Changing a nanobody against a YokE-like PH domain

The surface this nanobody covered was made mostly of beta strands, with a short loop at one side. Aromatic and aliphatic side chains lay there among polar and charged ones. It belonged to the target, a YokE-like PH domain-containing protein from Bacillaceae, whose sequence here may represent a single domain.

Target sequence: MEILANLPYIIITRSIENNIQFQREEEHEITLSSQQVCTSFDSFLLDEVLDISYRFFSKDMGFLYLHTTKGMHAYAVKTSPKPFIEKFKSIK

Starting nanobody: QLQLQESGPGLVKPSETLSLTCTVSGGSVTDIFAFHGWIRQPPGKGLEWIGHIGYGGGPFYNPSLENRVTISVDTSKNQFSLKLSSVTAADTAVYYCARSEIDLGRGGTVDYRGQGTLVTVSS

Predicted starting complex, target first:
Amino acid sequence: MEILANLPYIIITRSIENNIQFQREEEHEITLSSQQVCTSFDSFLLDEVLDISYRFFSKDMGFLYLHTTKGMHAYAVKTSPKPFIEKFKSIK
Amino acid sequence: QLQLQESGPGLVKPSETLSLTCTVSGGSVTDIFAFHGWIRQPPGKGLEWIGHIGYGGGPFYNPSLENRVTISVDTSKNQFSLKLSSVTAADTAVYYCARSEIDLGRGGTVDYRGQGTLVTVSS
């Protein structure tokens, strides 16, 4: 398996204990190979991914967007996805 | 409750422009967690993604259509629209407006879709 790049993303879950709301973060990973972009829950053939963009809306949180022929898919990121995006564009 | 409603003509002549509007209620077309776009289903065929636009960028269009498609947003009316130019009979389909909201609990999206409106291209 040739993984060319990876990018951590988070999922946020909420639970209620004793009427107090708690928020937990789990770290997951987007991976890029020569054939596909994979996440914990989905995979996309490279030809299905038209572009990847991102936008940070605070110092420590932003969204990475996969613009695919199946629609938009978004992932919360805390680190710059720019190296991941640059690798993707180099192999398209 | 968030709702999407398509509006526009159901009959369009060949070579003219198909024009549809989607009204968003119960949410904002400018929500930074949302993308808005269009999908269609030609008779007897599967769903075909047309394009979308949102805070994170766009518009992005299906490459098979991109030279003929414009998606735009009217923030004052809380609406977004589709224009498809130079239509032929192949563009006859049920057109759906759609909204995808970021789902931080899965790292994906929650999707909403209108009821759909049939647009027939015919002389």

Residues are numbered sequentially along each chain, without an antibody numbering scheme. Every effect came from comparing predicted interfaces, so structures and outcomes alike were computed, not measured. Each variant was made from the best design so far, the incumbent, and compared with it.

1. The first variant changed phenylalanine 35 to arginine in CDR1, and the binder's predicted engagement with the target was severely impaired. The phenylalanine had rested against the target's Tyr65, His67 and Met72, whereas the arginine variant could not be placed with confidence. A flexible, charged side chain was probably a poor match for that patch of rings and methionine. The starting design remained the incumbent.

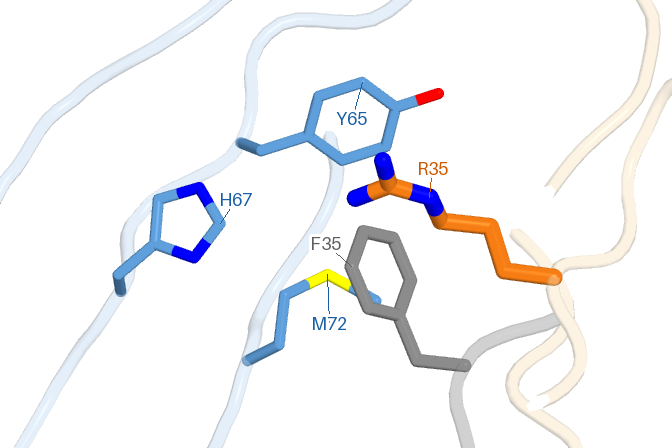
Phenylalanine 35 to arginine, with the old side chain in gray, the new one in orange and the target's Tyr65, His67 and Met72 in blue. Here and below, any dashes link polar atoms that lie close in one sampled model; the text goes by what most predictions agree on, which may be fewer bonds.

2. Following a change of tyrosine 55 to glutamate in CDR2, predicted binding was essentially unaltered. The tyrosine had lain against the target's Arg55 and hydrogen-bonded to it through both side chain and backbone. Glutamate only grazed that arginine, despite its opposite charge. A new backbone hydrogen bond between the binder's Gly108 and the target's Ala74 may have offset the loss. The change was not kept.

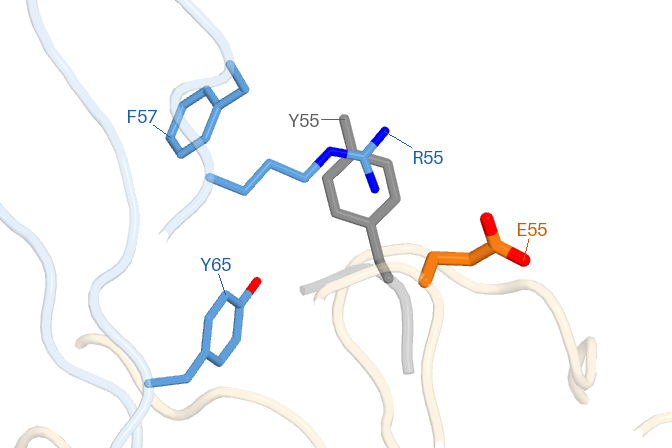
Tyrosine 55 to glutamate, with the target's Arg55, Phe57 and Tyr65.

3. With glycine 107 changed to valine in CDR3, the binder was predicted to grip the target about as well as before. Glycine had brushed the target's Tyr9, Ile11, Ala74 and Tyr75, while valine settled against its Ile11 and Phe41. The added hydrophobic contact brought no evident benefit, and glycine stayed.

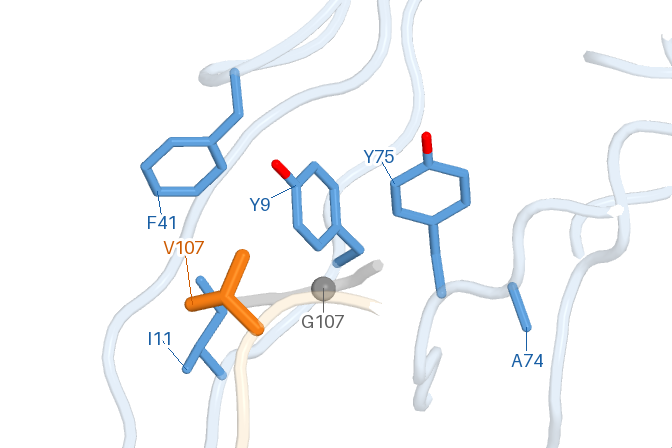
Glycine 107 to valine, with the target's Tyr9, Ile11, Phe41, Ala74 and Tyr75.

4. Under two changes, phenylalanine 33 to methionine in CDR1 and glycine 57 to glutamate in CDR2, computed affinity moved upward. Methionine kept the ring's contact with the target's Phe63. Where glycine had lacked a steady partner, glutamate made a hydrogen bond to the target's Ser53 and a salt bridge with its Arg55. The binder's Tyr55 stopped leaning on that arginine, its Arg106 reached the target's Phe41, and its Gly108 bonded backbone to backbone with the target's Ala74. The charge pair was a plausible source of the gain, though this variant could not separate the two changes. Both entered the incumbent.

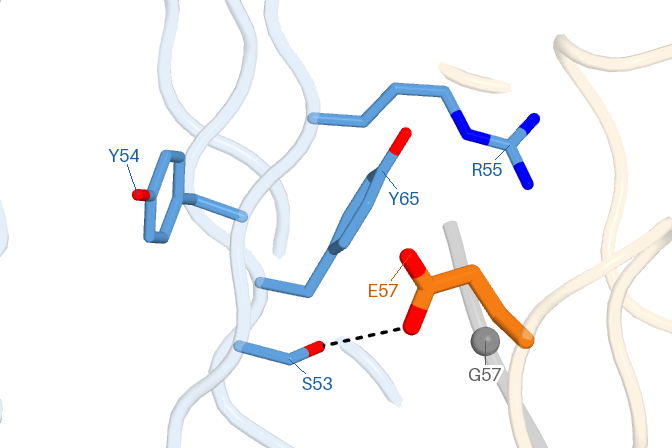
Glycine 57 to glutamate, with the target's Ser53, Tyr54, Arg55 and Tyr65.

5. When the binder took on a change of phenylalanine 60 to tyrosine in CDR2, its expected engagement was enhanced. Both rings sat against the target's Asp51 and His67, so the local contacts did not explain the gain, although a hydroxyl could suit such polar neighbors. Elsewhere, hydrogen bonds appeared from the binder's Ile32 backbone to the target's Arg55, and from the binder's Glu57 to the target's His67. This variant became the incumbent.

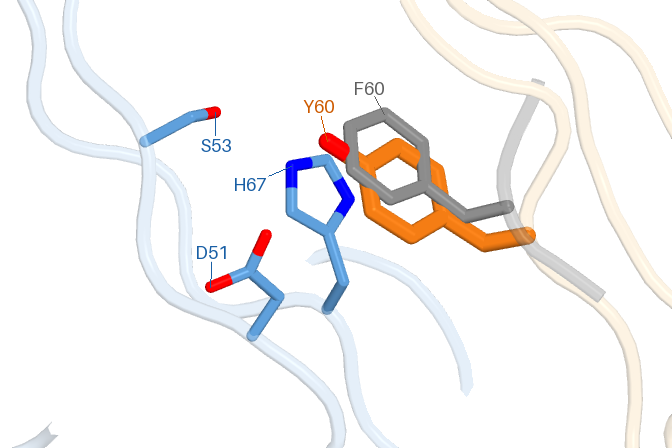
Phenylalanine 60 to tyrosine, with the target's Asp51, Ser53 and His67.

6. Following changes of isoleucine 32 to tyrosine in CDR1 and tyrosine 55 to leucine in CDR2, modelled binding was about the same. The binder's position 32 traded a backbone hydrogen bond to the target's Arg55 for contact with the target's Phe57. Leucine preserved position 55's own backbone bond to the arginine, an interaction that needs no ring. Neither change was carried forward.

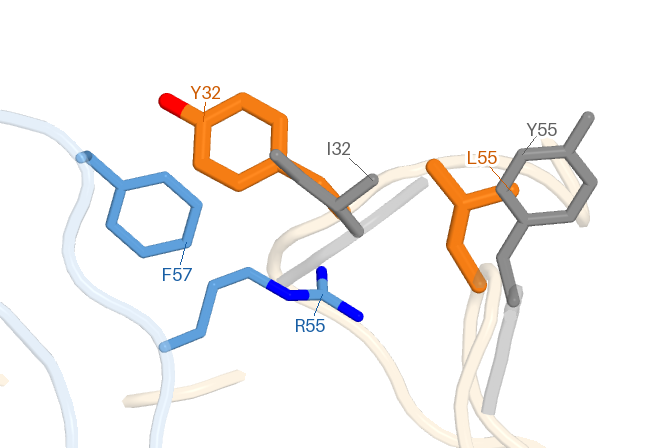
Isoleucine 32 to tyrosine and tyrosine 55 to leucine, with the target's Arg55 and Phe57.

7. With tyrosine 55 changed to glycine, the binder's predicted grip was far worse. This position's backbone bond to the target's Arg55 survived, but the binder's Ile32 lost its bond to that arginine and the binder's Glu57 lost its bond to the target's His67. Since glutamate and leucine had been tolerated in earlier variants, the missing ring was an unlikely cause. Glycine may instead have made CDR2 too flexible to hold its neighbors in place. The incumbent stood.

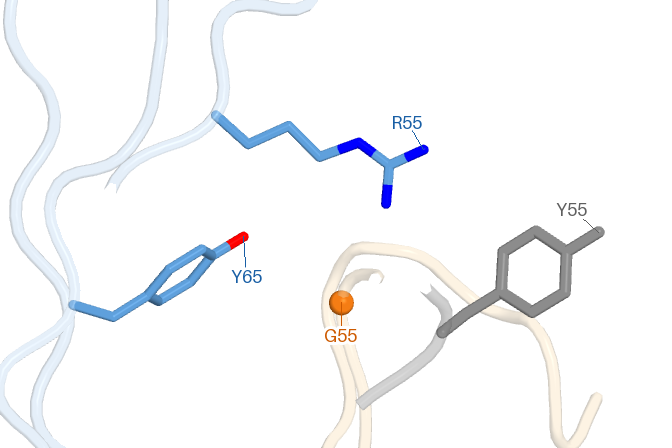
Tyrosine 55 to glycine, with the old binder laid onto the new pose beside the target's Arg55 and Tyr65.

8. Under a change of phenylalanine 35 to leucine in CDR1, predicted affinity fell steeply. The ring's seat on the target's Tyr65, His67 and Met72 gave way to a complex with no reliable arrangement. Leucine is hydrophobic too, which suggested that this site called for the size and flat face of a ring. Phenylalanine was retained.

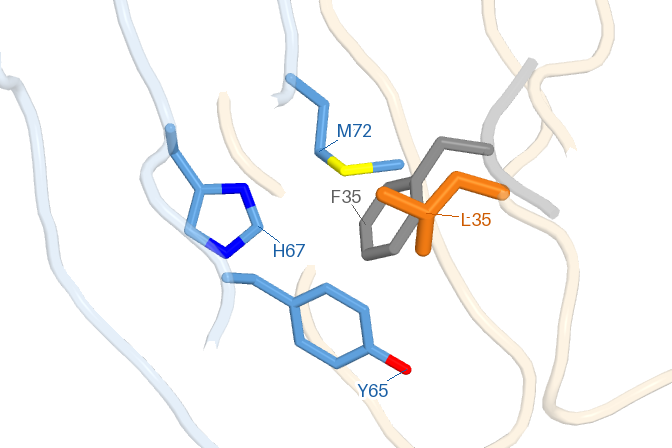
Phenylalanine 35 to leucine, with the target's Tyr65, His67 and Met72.

9. When the binder took on a change of glutamate 57 to tyrosine in CDR2, its modelled engagement was impaired. Tyrosine lay across the target's Ser53, Arg55 and Tyr65 and hydrogen-bonded to the backbone of the target's Tyr54, while the binder's Trp49 gained contact with the target's Lys70. Gone, however, were the salt bridge to the target's Arg55 and the hydrogen bonds to its Ser53 and His67. The carboxylate's network appeared to be worth more than broader packing, and glutamate stayed.

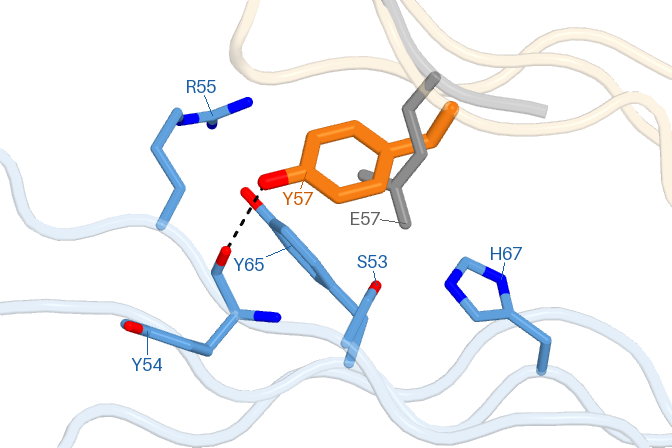
Glutamate 57 to tyrosine, with the target's Ser53, Tyr54, Arg55, Tyr65 and His67.

10. Following a change of tyrosine 60 to leucine in CDR2, predicted binding was greatly reduced. Tyrosine had covered the target's Asp51 and His67, but the leucine variant's position on the target was uncertain. Phenylalanine had also fitted here, so an aromatic face against the histidine was probably what leucine failed to supply. The change was dropped.

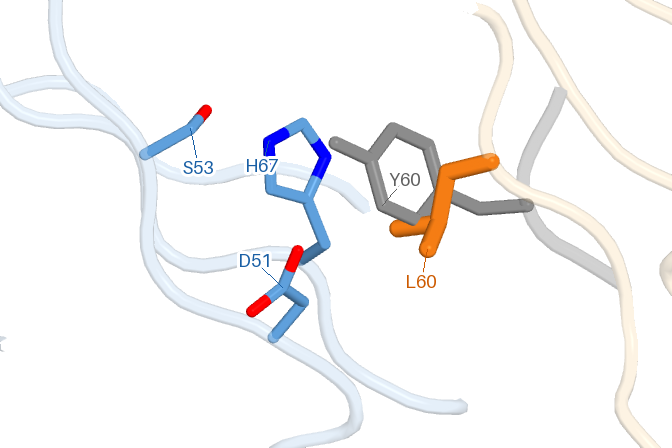
Tyrosine 60 to leucine, with the target's Asp51, Ser53 and His67.

11. With isoleucine 32 changed to leucine in CDR1 and glycine 108 to asparagine in CDR3, the expected grip was about the same. Leucine kept the backbone hydrogen bond to the target's Arg55. Asparagine lost glycine's backbone bond with the target's Ala74 and only skimmed that residue, and the binder's Met33 came away from the target's Phe63. The contacts did not show why these losses cost so little. The incumbent was unchanged.

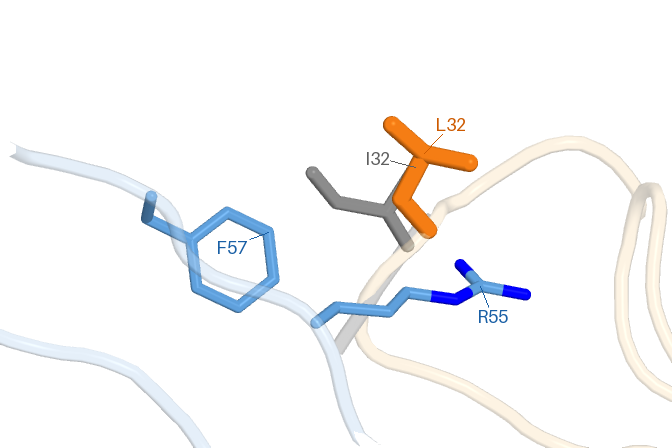
Isoleucine 32 to leucine, with the target's Arg55 and Phe57.

12. Under changes of methionine 33 back to phenylalanine in CDR1 and aspartate 111 to tyrosine in CDR3, computed affinity rose. Phenylalanine met the target's Phe57 and Phe63, as methionine had. The aspartate had no stable partner, whereas tyrosine hydrogen-bonded to the backbone of the target's Met72. The binder's Ser100 also reached that methionine, and its Arg106 and Gly107 formed backbone bonds with the target's Ile12 and Ala76, respectively. CDR3 seemed better seated along the target's strands, but neither change could be credited alone. Both were carried forward.

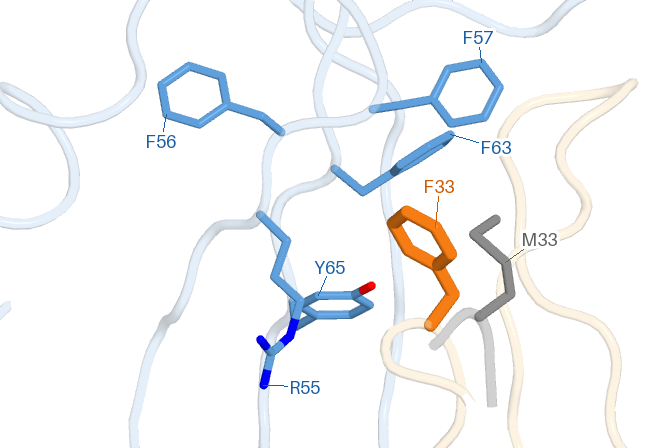
Methionine 33 to phenylalanine, with the target's Arg55, Phe56, Phe57, Phe63 and Tyr65.

13. When the binder took on a change of leucine 104 to phenylalanine in CDR3, its predicted engagement was enhanced. Both side chains touched the target's Phe57 and Phe63, and the larger ring may have fitted that aromatic pair more closely. The gain came even though the binder's Ile32 lost its backbone bond to the target's Arg55 and the binder's Ile102 left the target's Ala74. This variant became the incumbent.

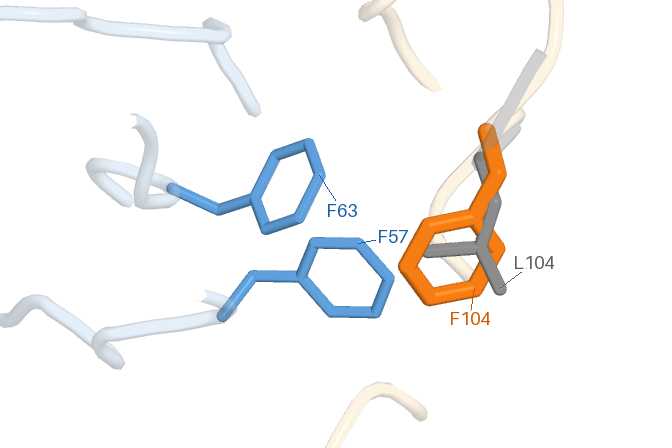
Leucine 104 to phenylalanine, with the target's Phe57 and Phe63.

14. Following a change of arginine 106 to serine in CDR3, computed binding was practically unaltered. Both residues bonded backbone to backbone with the target's Ile12, which probably explained why the long, charged side chain was dispensable. The binder's Ile32 regained its bond to the target's Arg55, while the binder's Tyr60 lost a hydrogen bond that it made to the target's Asp51 in the incumbent. Arginine stayed.

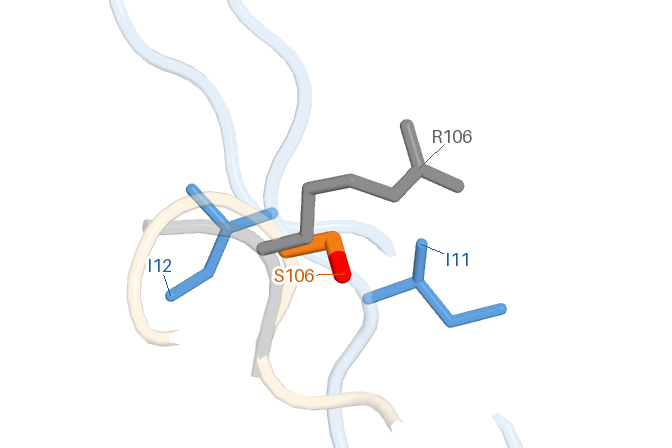
Arginine 106 to serine, with the target's Ile11 and Ile12.

15. With glutamate 57 changed to leucine in CDR2 and tyrosine 111 to proline in CDR3, the binder was predicted to grip far worse. Leucine touched the target's Arg55 and Tyr65 but could not replace glutamate's salt bridge or hydrogen bonds. Proline gave up the bond to the target's Met72 backbone and may also have distorted the loop. Among other shifts, the binder's Phe104 left the target's Phe57 and gained a backbone bond with the target's Ile12. Either change, or both, could have caused the drop, and neither was kept.

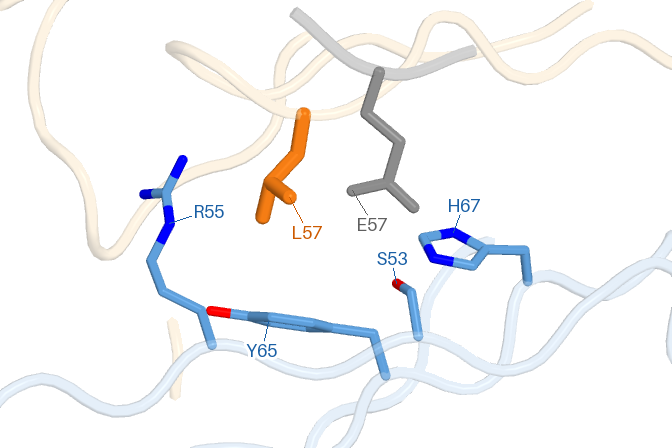
Glutamate 57 to leucine, with the target's Ser53, Arg55, Tyr65 and His67.

16. Under changes of glycine 105 to methionine and arginine 106 to phenylalanine, both in CDR3, modelled affinity moved downward. Their backbone bonds to the target's Arg14 and Ile12 persisted, and the new side chains added contact with its Arg14 and Ile11, respectively. These contacts did not account for the decline, though adjacent bulky hydrophobic groups might have strained the loop. The incumbent stood.

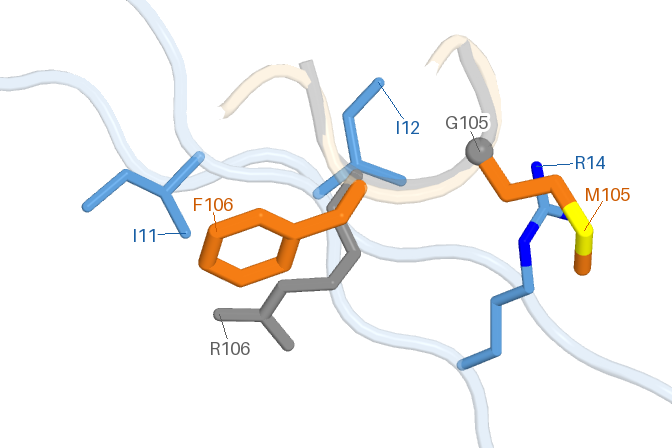
Glycine 105 to methionine and arginine 106 to phenylalanine, with the target's Ile11, Ile12 and Arg14.

17. When the binder took on a change of phenylalanine 35 to serine in CDR1, its expected engagement was badly impaired. Serine still met the target's Met72 but no longer reached its Tyr65 or His67. The binder's His52 moved against that histidine, while the binder's Ser100 and Thr109 lost their hold on the methionine. The small side chain probably left a gap that loosened the surrounding packing. Phenylalanine stayed.

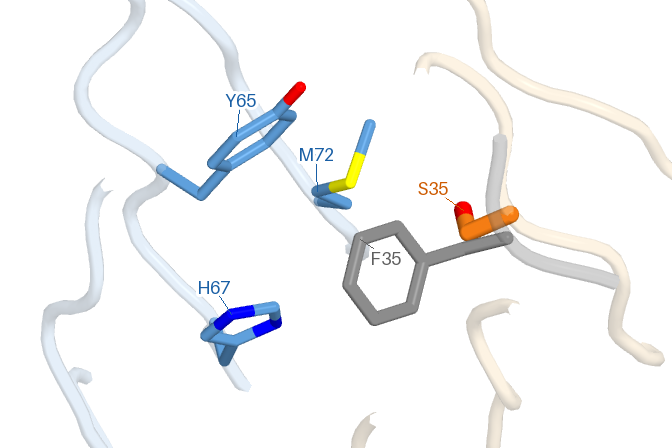
Phenylalanine 35 to serine, with the target's Tyr65, His67 and Met72.

18. Following a change of glycine 105 to aspartate in CDR3, predicted binding was much the same. The backbone hydrogen bond to the target's Arg14 remained, but no salt bridge appeared. Placing an acid near an arginine was evidently not enough to pair them, and the change was not adopted.

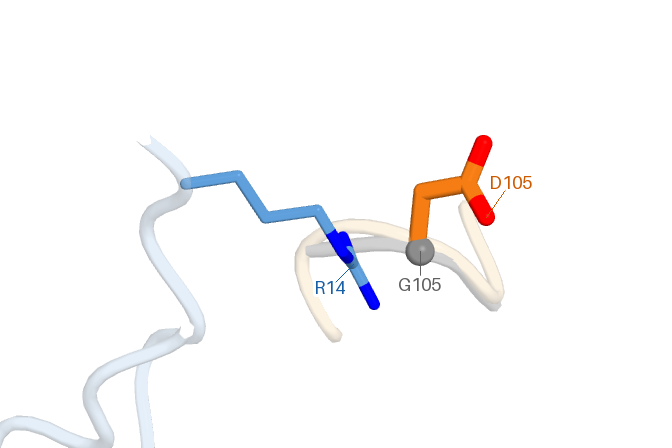
Glycine 105 to aspartate, with the target's Arg14.

19. With phenylalanine 35 changed to tyrosine in CDR1 and threonine 109 to alanine in CDR3, the modelled grip was worse. Tyrosine kept the ring's contacts with the target's Tyr65, His67 and Met72. Threonine had pressed against that methionine and hydrogen-bonded to the target's Ala74 backbone, whereas alanine scarcely reached either. The binder's Ser100 also left the methionine, and its Tyr60 lost the bond to the target's Asp51. Losing threonine was a plausible cause, but a cost from the added hydroxyl could not be excluded. Both changes were dropped.

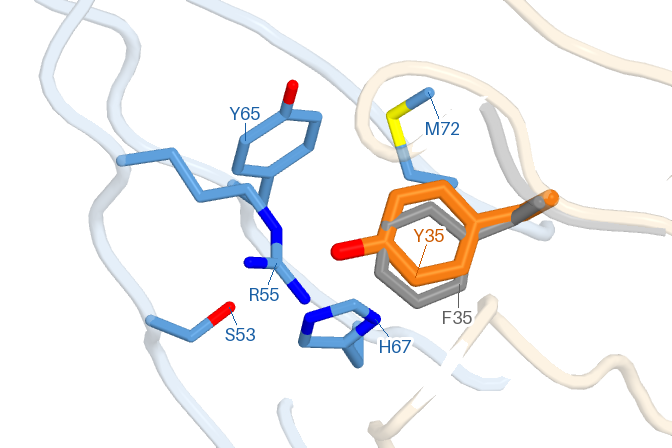
Phenylalanine 35 to tyrosine, with the target's Ser53, Arg55, Tyr65, His67 and Met72.

The best design overall was variant 13, which had a confidently modelled interface and was predicted to bind far better than the start. It carried glycine 57 to glutamate, phenylalanine 60 to tyrosine, leucine 104 to phenylalanine and aspartate 111 to tyrosine. Position 33 had returned to its original phenylalanine.

Final nanobody: QLQLQESGPGLVKPSETLSLTCTVSGGSVTDIFAFHGWIRQPPGKGLEWIGHIGYGEGPYYNPSLENRVTISVDTSKNQFSLKLSSVTAADTAVYYCARSEIDFGRGGTVYYRGQGTLVTVSS

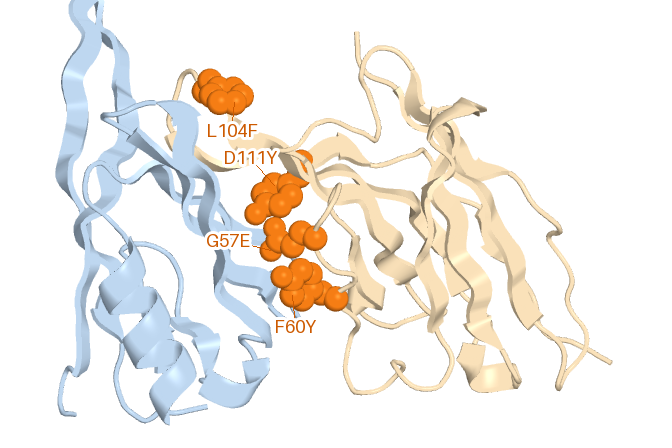
The final complex, with the target in pale blue, the binder in pale orange and the side chains that differ from the start as orange spheres.

Against this target, the predictions favored well-placed aromatic rings. The binder's Phe35 covered the target's Tyr65, His67 and Met72, and the binder's Tyr60 met the target's Asp51 and His67. The binder's Phe104, alongside its Phe33, faced the target's Phe57 and Phe63. Among these rings, the predictions favored glutamate at binder position 57, pairing with the target's Arg55 and hydrogen-bonding to its Ser53 and His67.

Around that core, binder positions 105 to 107 held the target's strands through their backbones and tolerated the single changes tried. The binder's Thr109 and Tyr111 bonded to the target's backbone and looked worth keeping, although neither was changed alone. Its Trp49, His52, Pro63 and Ile102 were in contact in both the starting and final designs but went untested.

The predictions argued against non-aromatic residues at binder positions 35 and 60, glycine at 55, and trading the charge at 57 for bulk. They also gave no reward for hydrophobic additions at 105 to 107, even when those made new contacts.